Student: The target is the META domain-containing protein from Rhodovastum atsumiense.

Target sequence: MGDKLSQDEFSLLRDGLENHRWLLVSYGGHPVLDGTRITAAFRDGRVSGTAGCNSYSASYERSARELDIGPAISTRIYCTGPEGVMTQERDYLGLLESAARYRVGGDRLTIADATGYSILEYRQSIDL

Starting minibinder: QRIERENPIFEYGDYIVEVTIVYRVGDNVEFVLTGRIIDKKDPSHIIPVPPYIQKAKSSSAAAVDEALNKFLEIVRVIIERERERRRRRQ

Predicted complex (target, then binder):
């Protein structure tokens, strides 16, 4: 009877995405290069971490399982090793910017693009 | 077979809704959703939500979203009935 007067909607306050450190396992089906580490932490509307050589950050918004990541800003260091680290960094940040959905299950975070393809897979890092 | 858990927390007006999603990942996927509705103005009053069980072919983001949205609609009905009861008593 009073339902027409309600204008409230569900707003996601917290899920397993935020307040954890994620360590990348694969990007676009490729393993992460030996000797490199790529991370992501989601907090206060910003995702940040290392992309192998440089540190990066980007804005994010989420609703239910949807994820929208803005353009990444990164430091501009050039690393000469390991071979391929700069290509990996570019490819990772490009995939991250194409994120459309996510799922957190157990200690794993999976990010998919708008077609539903899994593009990034992370494990939760114990480090705080 | 793997069992996974998520614990999202939602806000709906003056209420906090704590959701637990448990799902088994194997040949088929089963979602079990449970929840607690907490009145921000009276946090000692906690309204339990009956379990919601849904089977799916995958644990894709879309499949989980479908189950979660159905569960949250149940929660919405419970909250709005509680609001109506309070209006009539007050």
């Amino acid at each position: 009877m009073g339902d027409k007067l309600s204008q409230d909607e569900f707003s996601l306050l917290r899920d397993g995405l935020e307040n954890h450190r994620w360590l990348l396992v694969s990007y676009g089906g490729h393993p992460v290069l030996d000797g490199t580490r790529i991370t992501a932490a989601f907090r206060d509307g910003r995702v940040s971490g290392t992309a192998g050589c440089n540190s990066y950050s980007a804005s994010y918004e989420r609703s239910a399982r949807e994820l929208d990541i803005g353009p990444a800003i990164s430091t501009r260091i050039y690393c000469t090793g390991p071979e391929g680290v700069m290509t990996q960094e570019r490819d990772y940040l490009g995939l991250l910017e194409s994120a459309a959905r996510y799922r957190v299950g157990g200690d794993r975070l999976t990010i998919a693009d708008a077609t539903g393809y899994s593009i990034l897979e992370y494990r939760q890092s114990i480090d705080l | 077979q793997r069992i996974e858990r998520e614990n999202p927390i939602f806000e709906y007006g003056d209420y906090i809704v704590e959701v637990t999603i448990v799902y088994r990942v194997g040949d088929n996927v089963e979602f079990v959703l449970t929840g607690r509705i907490i009145d921000k103005k009276d946090p000692s009053h906690i309204i339990p939500v009956p379990p919601y069980i849904q089977k799916a072919k995958s644990s894709s983001a879309a499949a989980v979203d479908e189950a979660l949205n159905k569960f949250l609609e149940i929660v919405r009905v419970i909250i709005e009935r509680e609001r109506e009861r309070r209006r009539r008593r007050q």

Tutor: Every structure and binding outcome here is a computed prediction, and nothing is measured.

Student: The first mutant has R76L and R87E in the binder's helix. What do those arginines touch, and how does it fare?

Tutor: The starting design has no reliable placement on the target, so they have no known partners. The mutant is predicted to bind worse. It doesn't settle on a site either, so contacts can't explain the difference, and the start remains the working design.

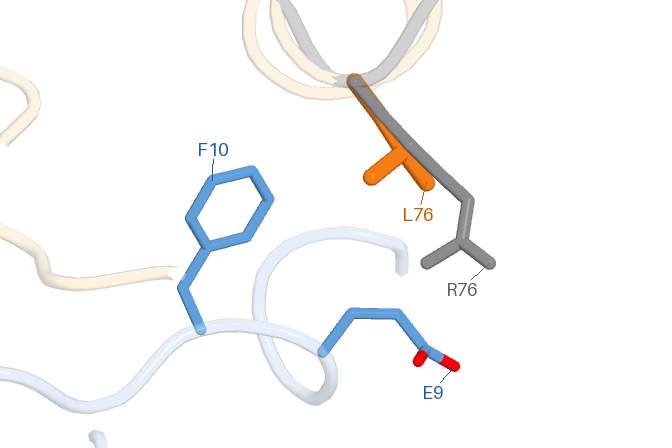
R76L near target E9 and F10, with the old binder laid onto the new pose; close-ups show old side chains in gray, new ones in orange and target residues in blue. These views use one predicted model apiece and draw its polar contacts as dashes; the description keeps to bonds found in a majority of the models.

Student: What about P8M with Y12F, in the binder's first strand?

Tutor: Neither original residue has a known partner. This is a poorer predicted binder, still without a dependable position, and the two effects can't be separated.

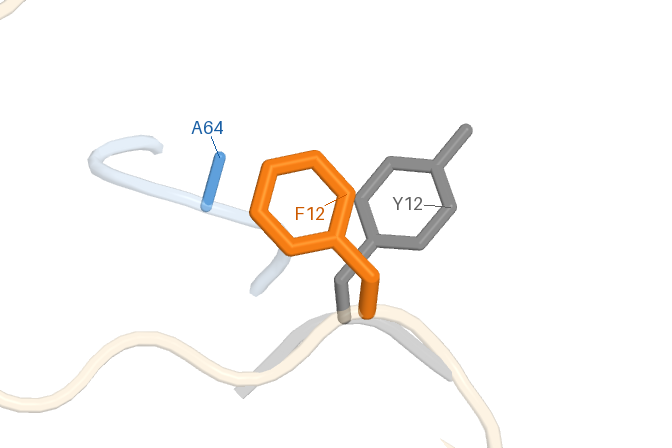
Y12F near target A64, with the old binder laid onto the new pose.

Student: And F10V with Y12L, in the same strand?

Tutor: Those two rings have no established contacts, and replacing them with smaller aliphatic side chains is expected to give a weaker binder. Its placement stays uncertain.

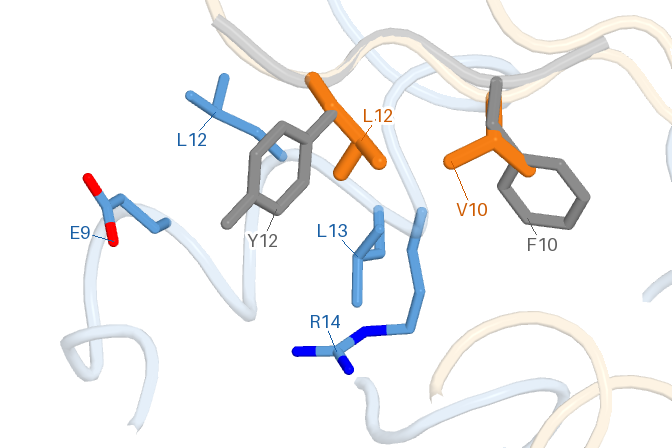
F10V and Y12L near target E9, L12, L13 and R14, with the old binder laid onto the new pose.

Student: How do D65A and R83Y do in the helix?

Tutor: They remove two charges whose partners, if any, are unknown. The mutant is predicted to bind worse, with no trustworthy interface to show why.

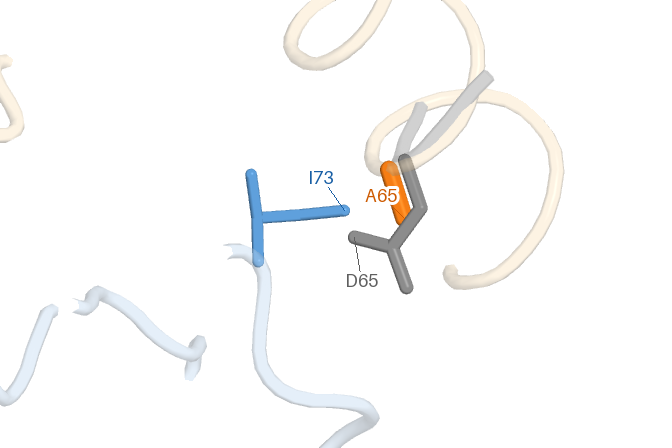
D65A near target I73, with the old binder laid onto the new pose.

Student: Suppose R83I comes with S59T, in a binder loop.

Tutor: Again, the old residues can't be assigned contacts. The result is a poorer predicted binder, and where it would sit is unresolved.

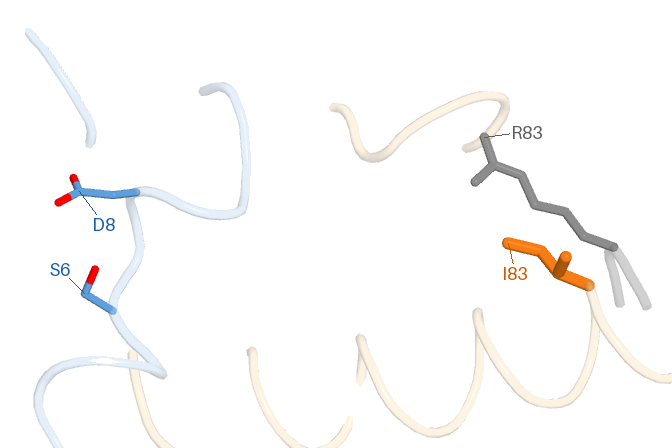
R83I with target S6 and D8.

Student: What does E11D do alone, in the first strand?

Tutor: It shortens an acid with no known partner, and the mutant is expected to be a weaker binder. Aspartate generally suits strands less well than glutamate, but without a reliable complex that is a guess.

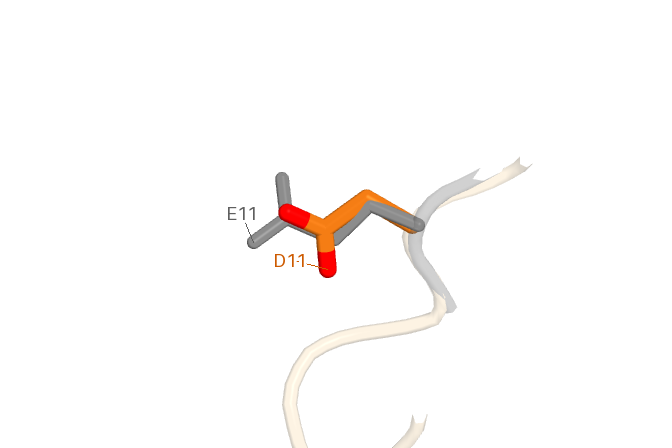
E11D, with the old binder laid onto the new pose and no target residue close enough to draw.

Student: What happens with P8M and I9V together?

Tutor: Neither P8 nor I9 has defined contacts in the start. This mutant is predicted to bind better and becomes the working design. It now has a credible position: binder M8 rests against target L12 and D15, while binder V9 lies against target L13 and R14 and forms backbone hydrogen bonds with them.

That looks like strand pairing. Proline lacks a backbone NH and often disrupts strands, so removing it may help. But P8M gave no predicted gain alongside Y12F, and neither swap can take sole credit.

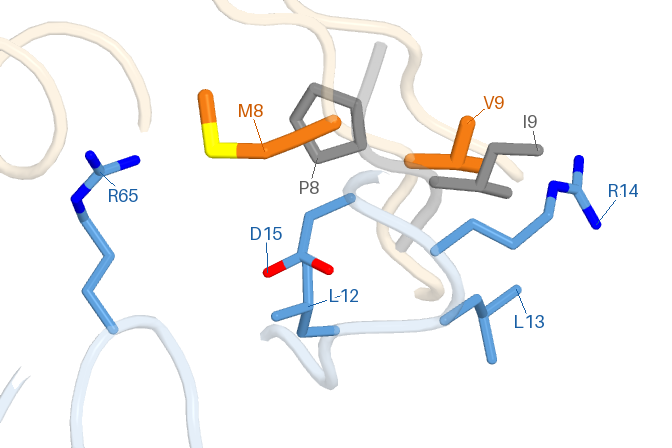
P8M and I9V with target L12, L13, R14, D15 and R65.

Student: Take M8F with V9I. The old residues cover that target stretch from L12 to D15.

Tutor: The mutant is a poorer predicted binder and loses its defined position. Both side chains grow bulkier next to the paired backbones, so crowding is possible, though either swap could be responsible.

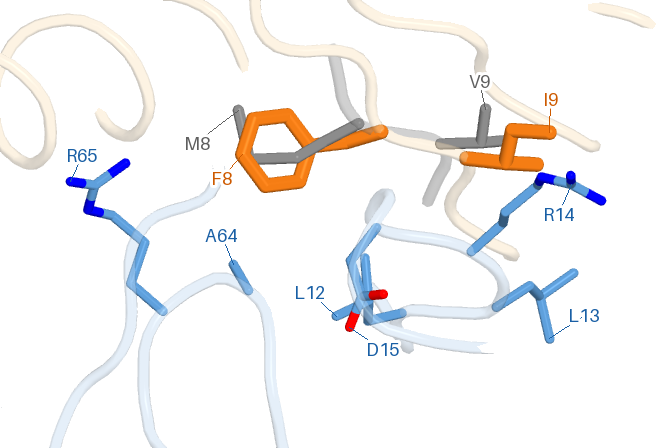
M8F and V9I with target L12, L13, R14, D15, A64 and R65.

Student: What about D65W in the helix?

Tutor: In the working design, binder D65 forms salt bridges with target R65 and R101. The mutant is expected to be a far weaker binder, and it no longer docks convincingly. Tryptophan removes the negative charge that complements those arginines and adds a large ring. Either the lost charge or the bulk could account for this.

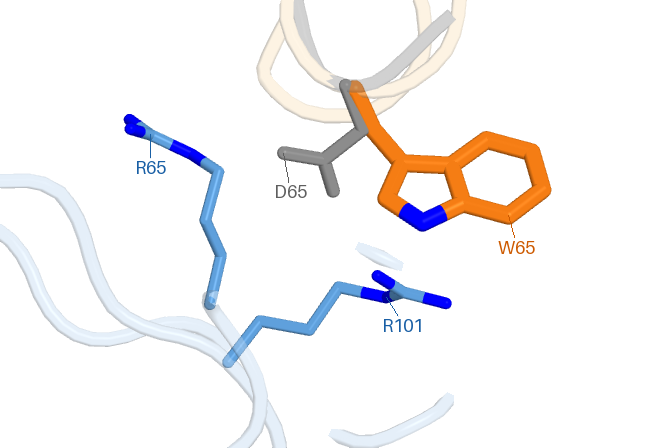
D65W with target R65 and R101, the mutant laid onto the earlier design's pose.

Student: And V9Y with V64Q? Binder V9 pairs with target L13 and R14.

Tutor: Yes, and binder V64, in the helix, only grazes target R65 and R103. This combination is predicted to bind worse, and its placement becomes unreliable. Tyrosine may fit poorly at the strand pairing, or glutamine beside the arginines; the pair doesn't tell us which.

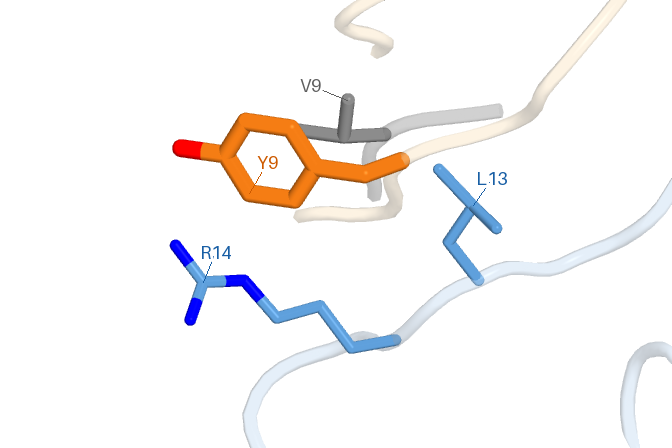
V9Y with target L13 and R14.

Student: How does A61F fare? That helix alanine just brushes target R103.

Tutor: It is predicted to bind far better, so F61 joins the working design. The ring nestles against target R101, Y102, R103, T110 and A112, and binder Y23 now leans on target R103 too.

The ring probably covers a patch of the target's strands that alanine is too small to reach. Arginines can suit such a partner, since their long carbon chains and flat charged ends both lie well against aromatic rings. As the only swap, A61F earns the credit.

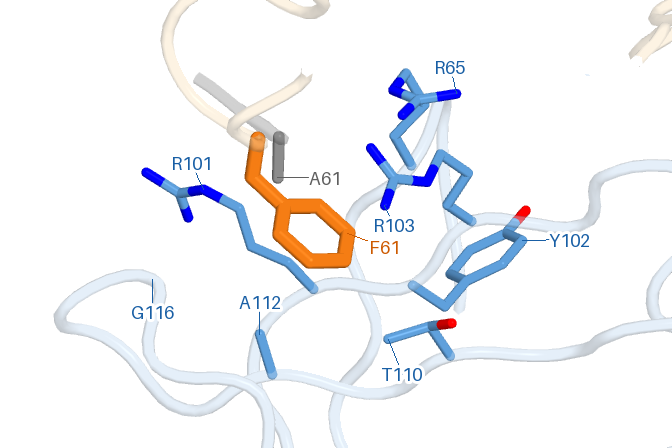
A61F with target R65, R101, Y102, R103, T110, A112 and G116.

Student: What about S44T, at a loop serine with no lasting target contact?

Tutor: The mutant is predicted to bind about as well as the working design, which stays as it is. Threonine doesn't engage the target either, so the extra methyl probably has little to act on.

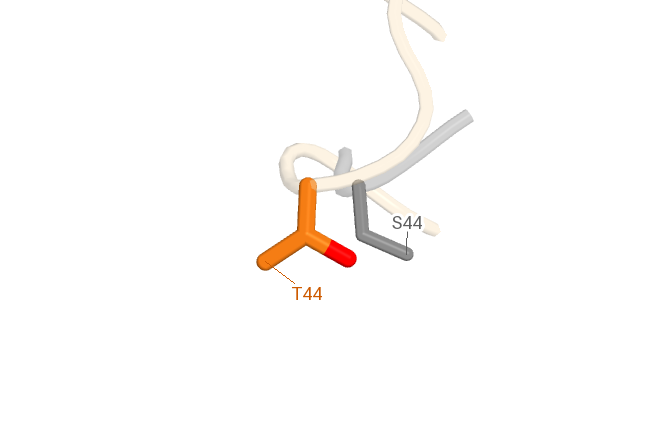
S44T, with no target residue close enough to draw.

Student: Then Q1N with F61A. Binder Q1 has no consistent target partner, and F61 covers the patch around target R103.

Tutor: This is a far poorer predicted binder. Neither N1 nor A61 keeps a hold on the target. Binder Y23 stops leaning on target R103, and the backbone of binder S59 loses its hydrogen bond to that arginine. Binder E6 gains contact and a salt bridge with it, evidently without compensating. Given what A61F does alone, the missing ring is the likely cause.

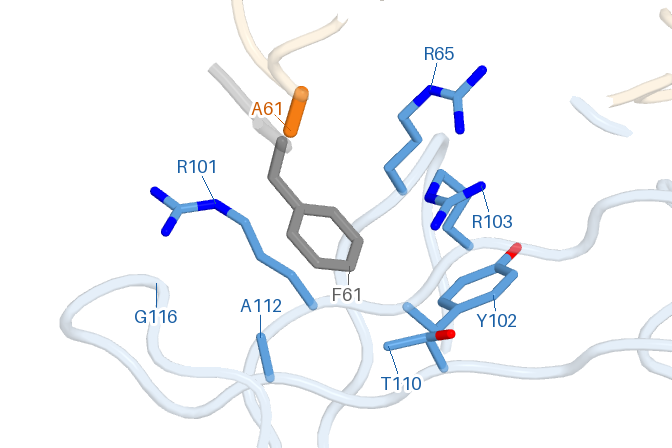
F61A with target R65, R101, Y102, R103, T110, A112 and G116.

Student: And if F61A comes with V9I, changing both that ring and the valine paired with target L13 and R14?

Tutor: That mutant is expected to be a much weaker binder. Binder I9 keeps the valine's backbone bonds and side-chain contacts, while A61 again leaves its patch bare. Binder Y23 now hydrogen-bonds to target R103 instead of resting on it, binder E6 touches that arginine, and the bond from binder S59 is gone. This points mainly to the ring, and shows that isoleucine can support the strand pairing in the model.

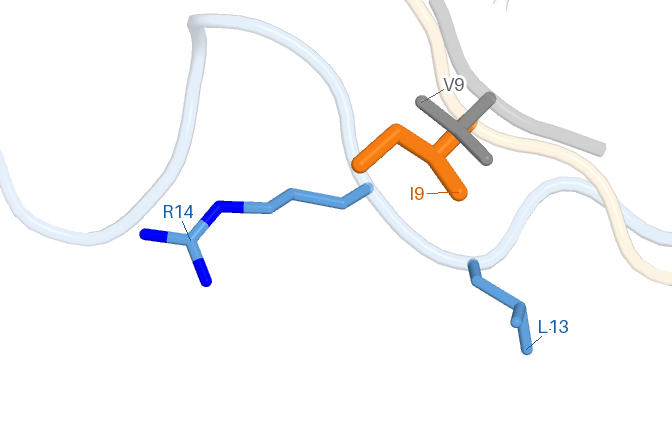
V9I with target L13 and R14.

Student: What do R5W and L68M do?

Tutor: Binder R5, in the first strand, makes a backbone hydrogen bond with target G106, and helix residue L68 lightly touches target R65. The mutant is predicted to bind worse. W5 keeps the backbone bond, which needs no particular side chain, but M68 has no persistent contact. Binder Y23 also comes off target R103, while binder E6 meets that arginine and binder R76 forms a salt bridge with target E9. These mixed changes don't clearly explain the result.

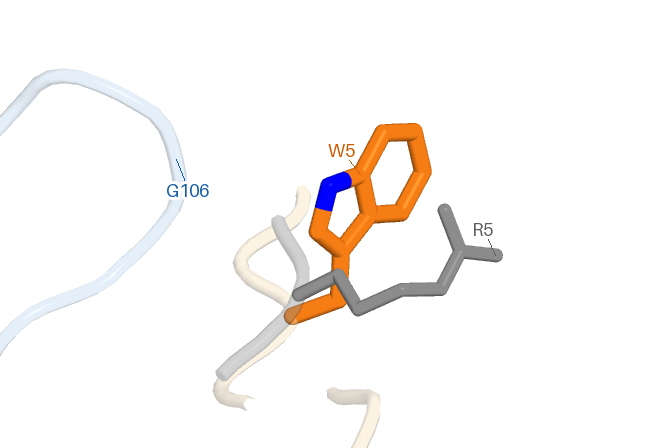
R5W with target G106.

Student: How about Y12A with V64S? Binder V64 only skims target R65 and R103.

Tutor: And binder Y12 lies against target D8, E9 and F10. The mutant is expected to be a stronger binder, and both swaps enter the working design. Binder S64 hydrogen-bonds to target R65 and R103, while A12 retains contact only with target F10. Binder E80 loses a hydrogen bond to target S6, and binder R83 a salt bridge with target D8.

A small hydroxyl plausibly suits the arginines better than valine does, and removing the tyrosine may let the strand settle differently. Neither swap appears alone, so the credit is unresolved.

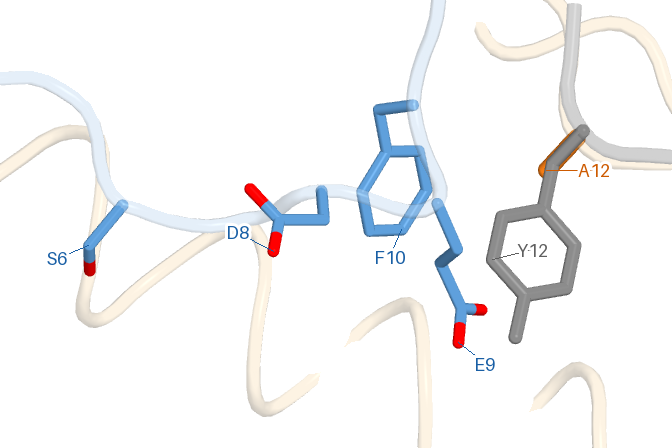
Y12A with target S6, D8, E9 and F10.

Student: And F10M with S64Q?

Tutor: The binder's F10 sits against the target's F10, S11, L12 and A64, and binder S64 bonds to target R65 and R103. The mutant is a poorer predicted binder. Q64 keeps those hydrogen bonds and also rests on target R103, but M10 touches only target F10. Binder M8 loses target L12, and binder Y23 loses its hydrogen bond to target R65. Methionine may fill the space less well than a flat ring, though glutamine, present in an earlier unfavorable pair too, could contribute.

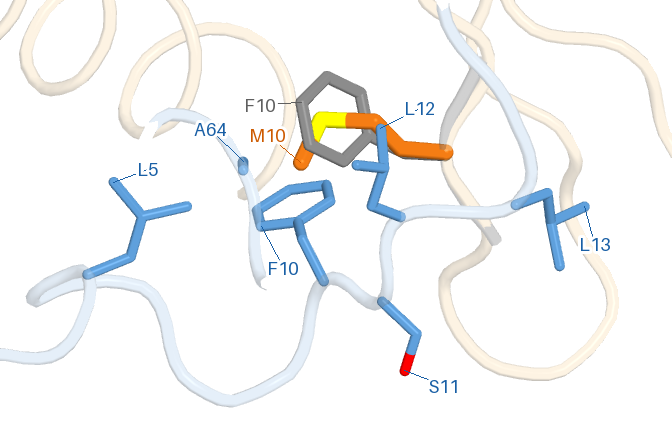
F10M with target L5, F10, S11, L12, L13 and A64.

Student: Which design comes out best overall?

Tutor: The one carrying P8M, I9V, Y12A, A61F and V64S. It is predicted to bind far better than the start, with a confidently modelled interface.

Final sequence: QRIERENMVFEAGDYIVEVTIVYRVGDNVEFVLTGRIIDKKDPSHIIPVPPYIQKAKSSSFAASDEALNKFLEIVRVIIERERERRRRRQ

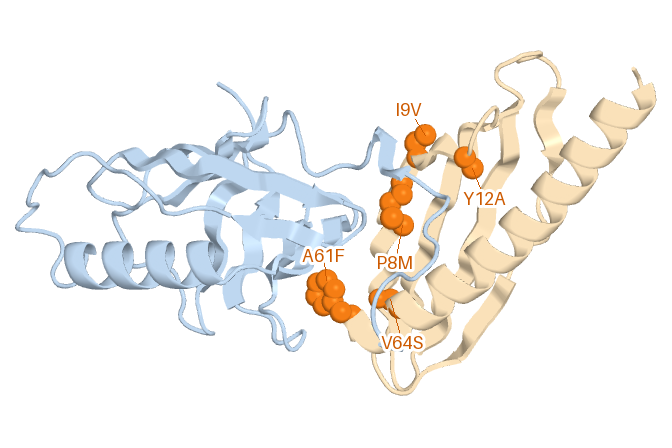
The final complex, with the target in pale blue, the binder in pale orange and side chains that differ from the start as orange spheres.

Student: So what does this target want from a binder?

Tutor: The predictions favor a binder strand that pairs with the target's backbone, through binder V9 and E11 at target S11, L13 and R14, and binder R5 at target G106. Along that strand they favor methionine at 8, valine at 9 and phenylalanine at 10, although the evidence comes from paired swaps. Binder F10, A12, V17, L72, V75 and R76 gather around the target's F10.

The clearest preference is for an aromatic ring at binder position 61, on the patch formed by target R101, Y102, R103, T110 and A112. Nearby, the predictions favor polar partners for the arginines: aspartate at binder 65 for target R65 and R101, and serine at binder 64 for target R65 and R103, the latter supported only together with alanine at 12.

They argue against shrinking the ring at binder 61 or replacing the acid at 65 with tryptophan. More tentatively, they disfavor proline at 8, aromatic rings at 8 or 9, glutamine at 64 and giving up the ring at 10.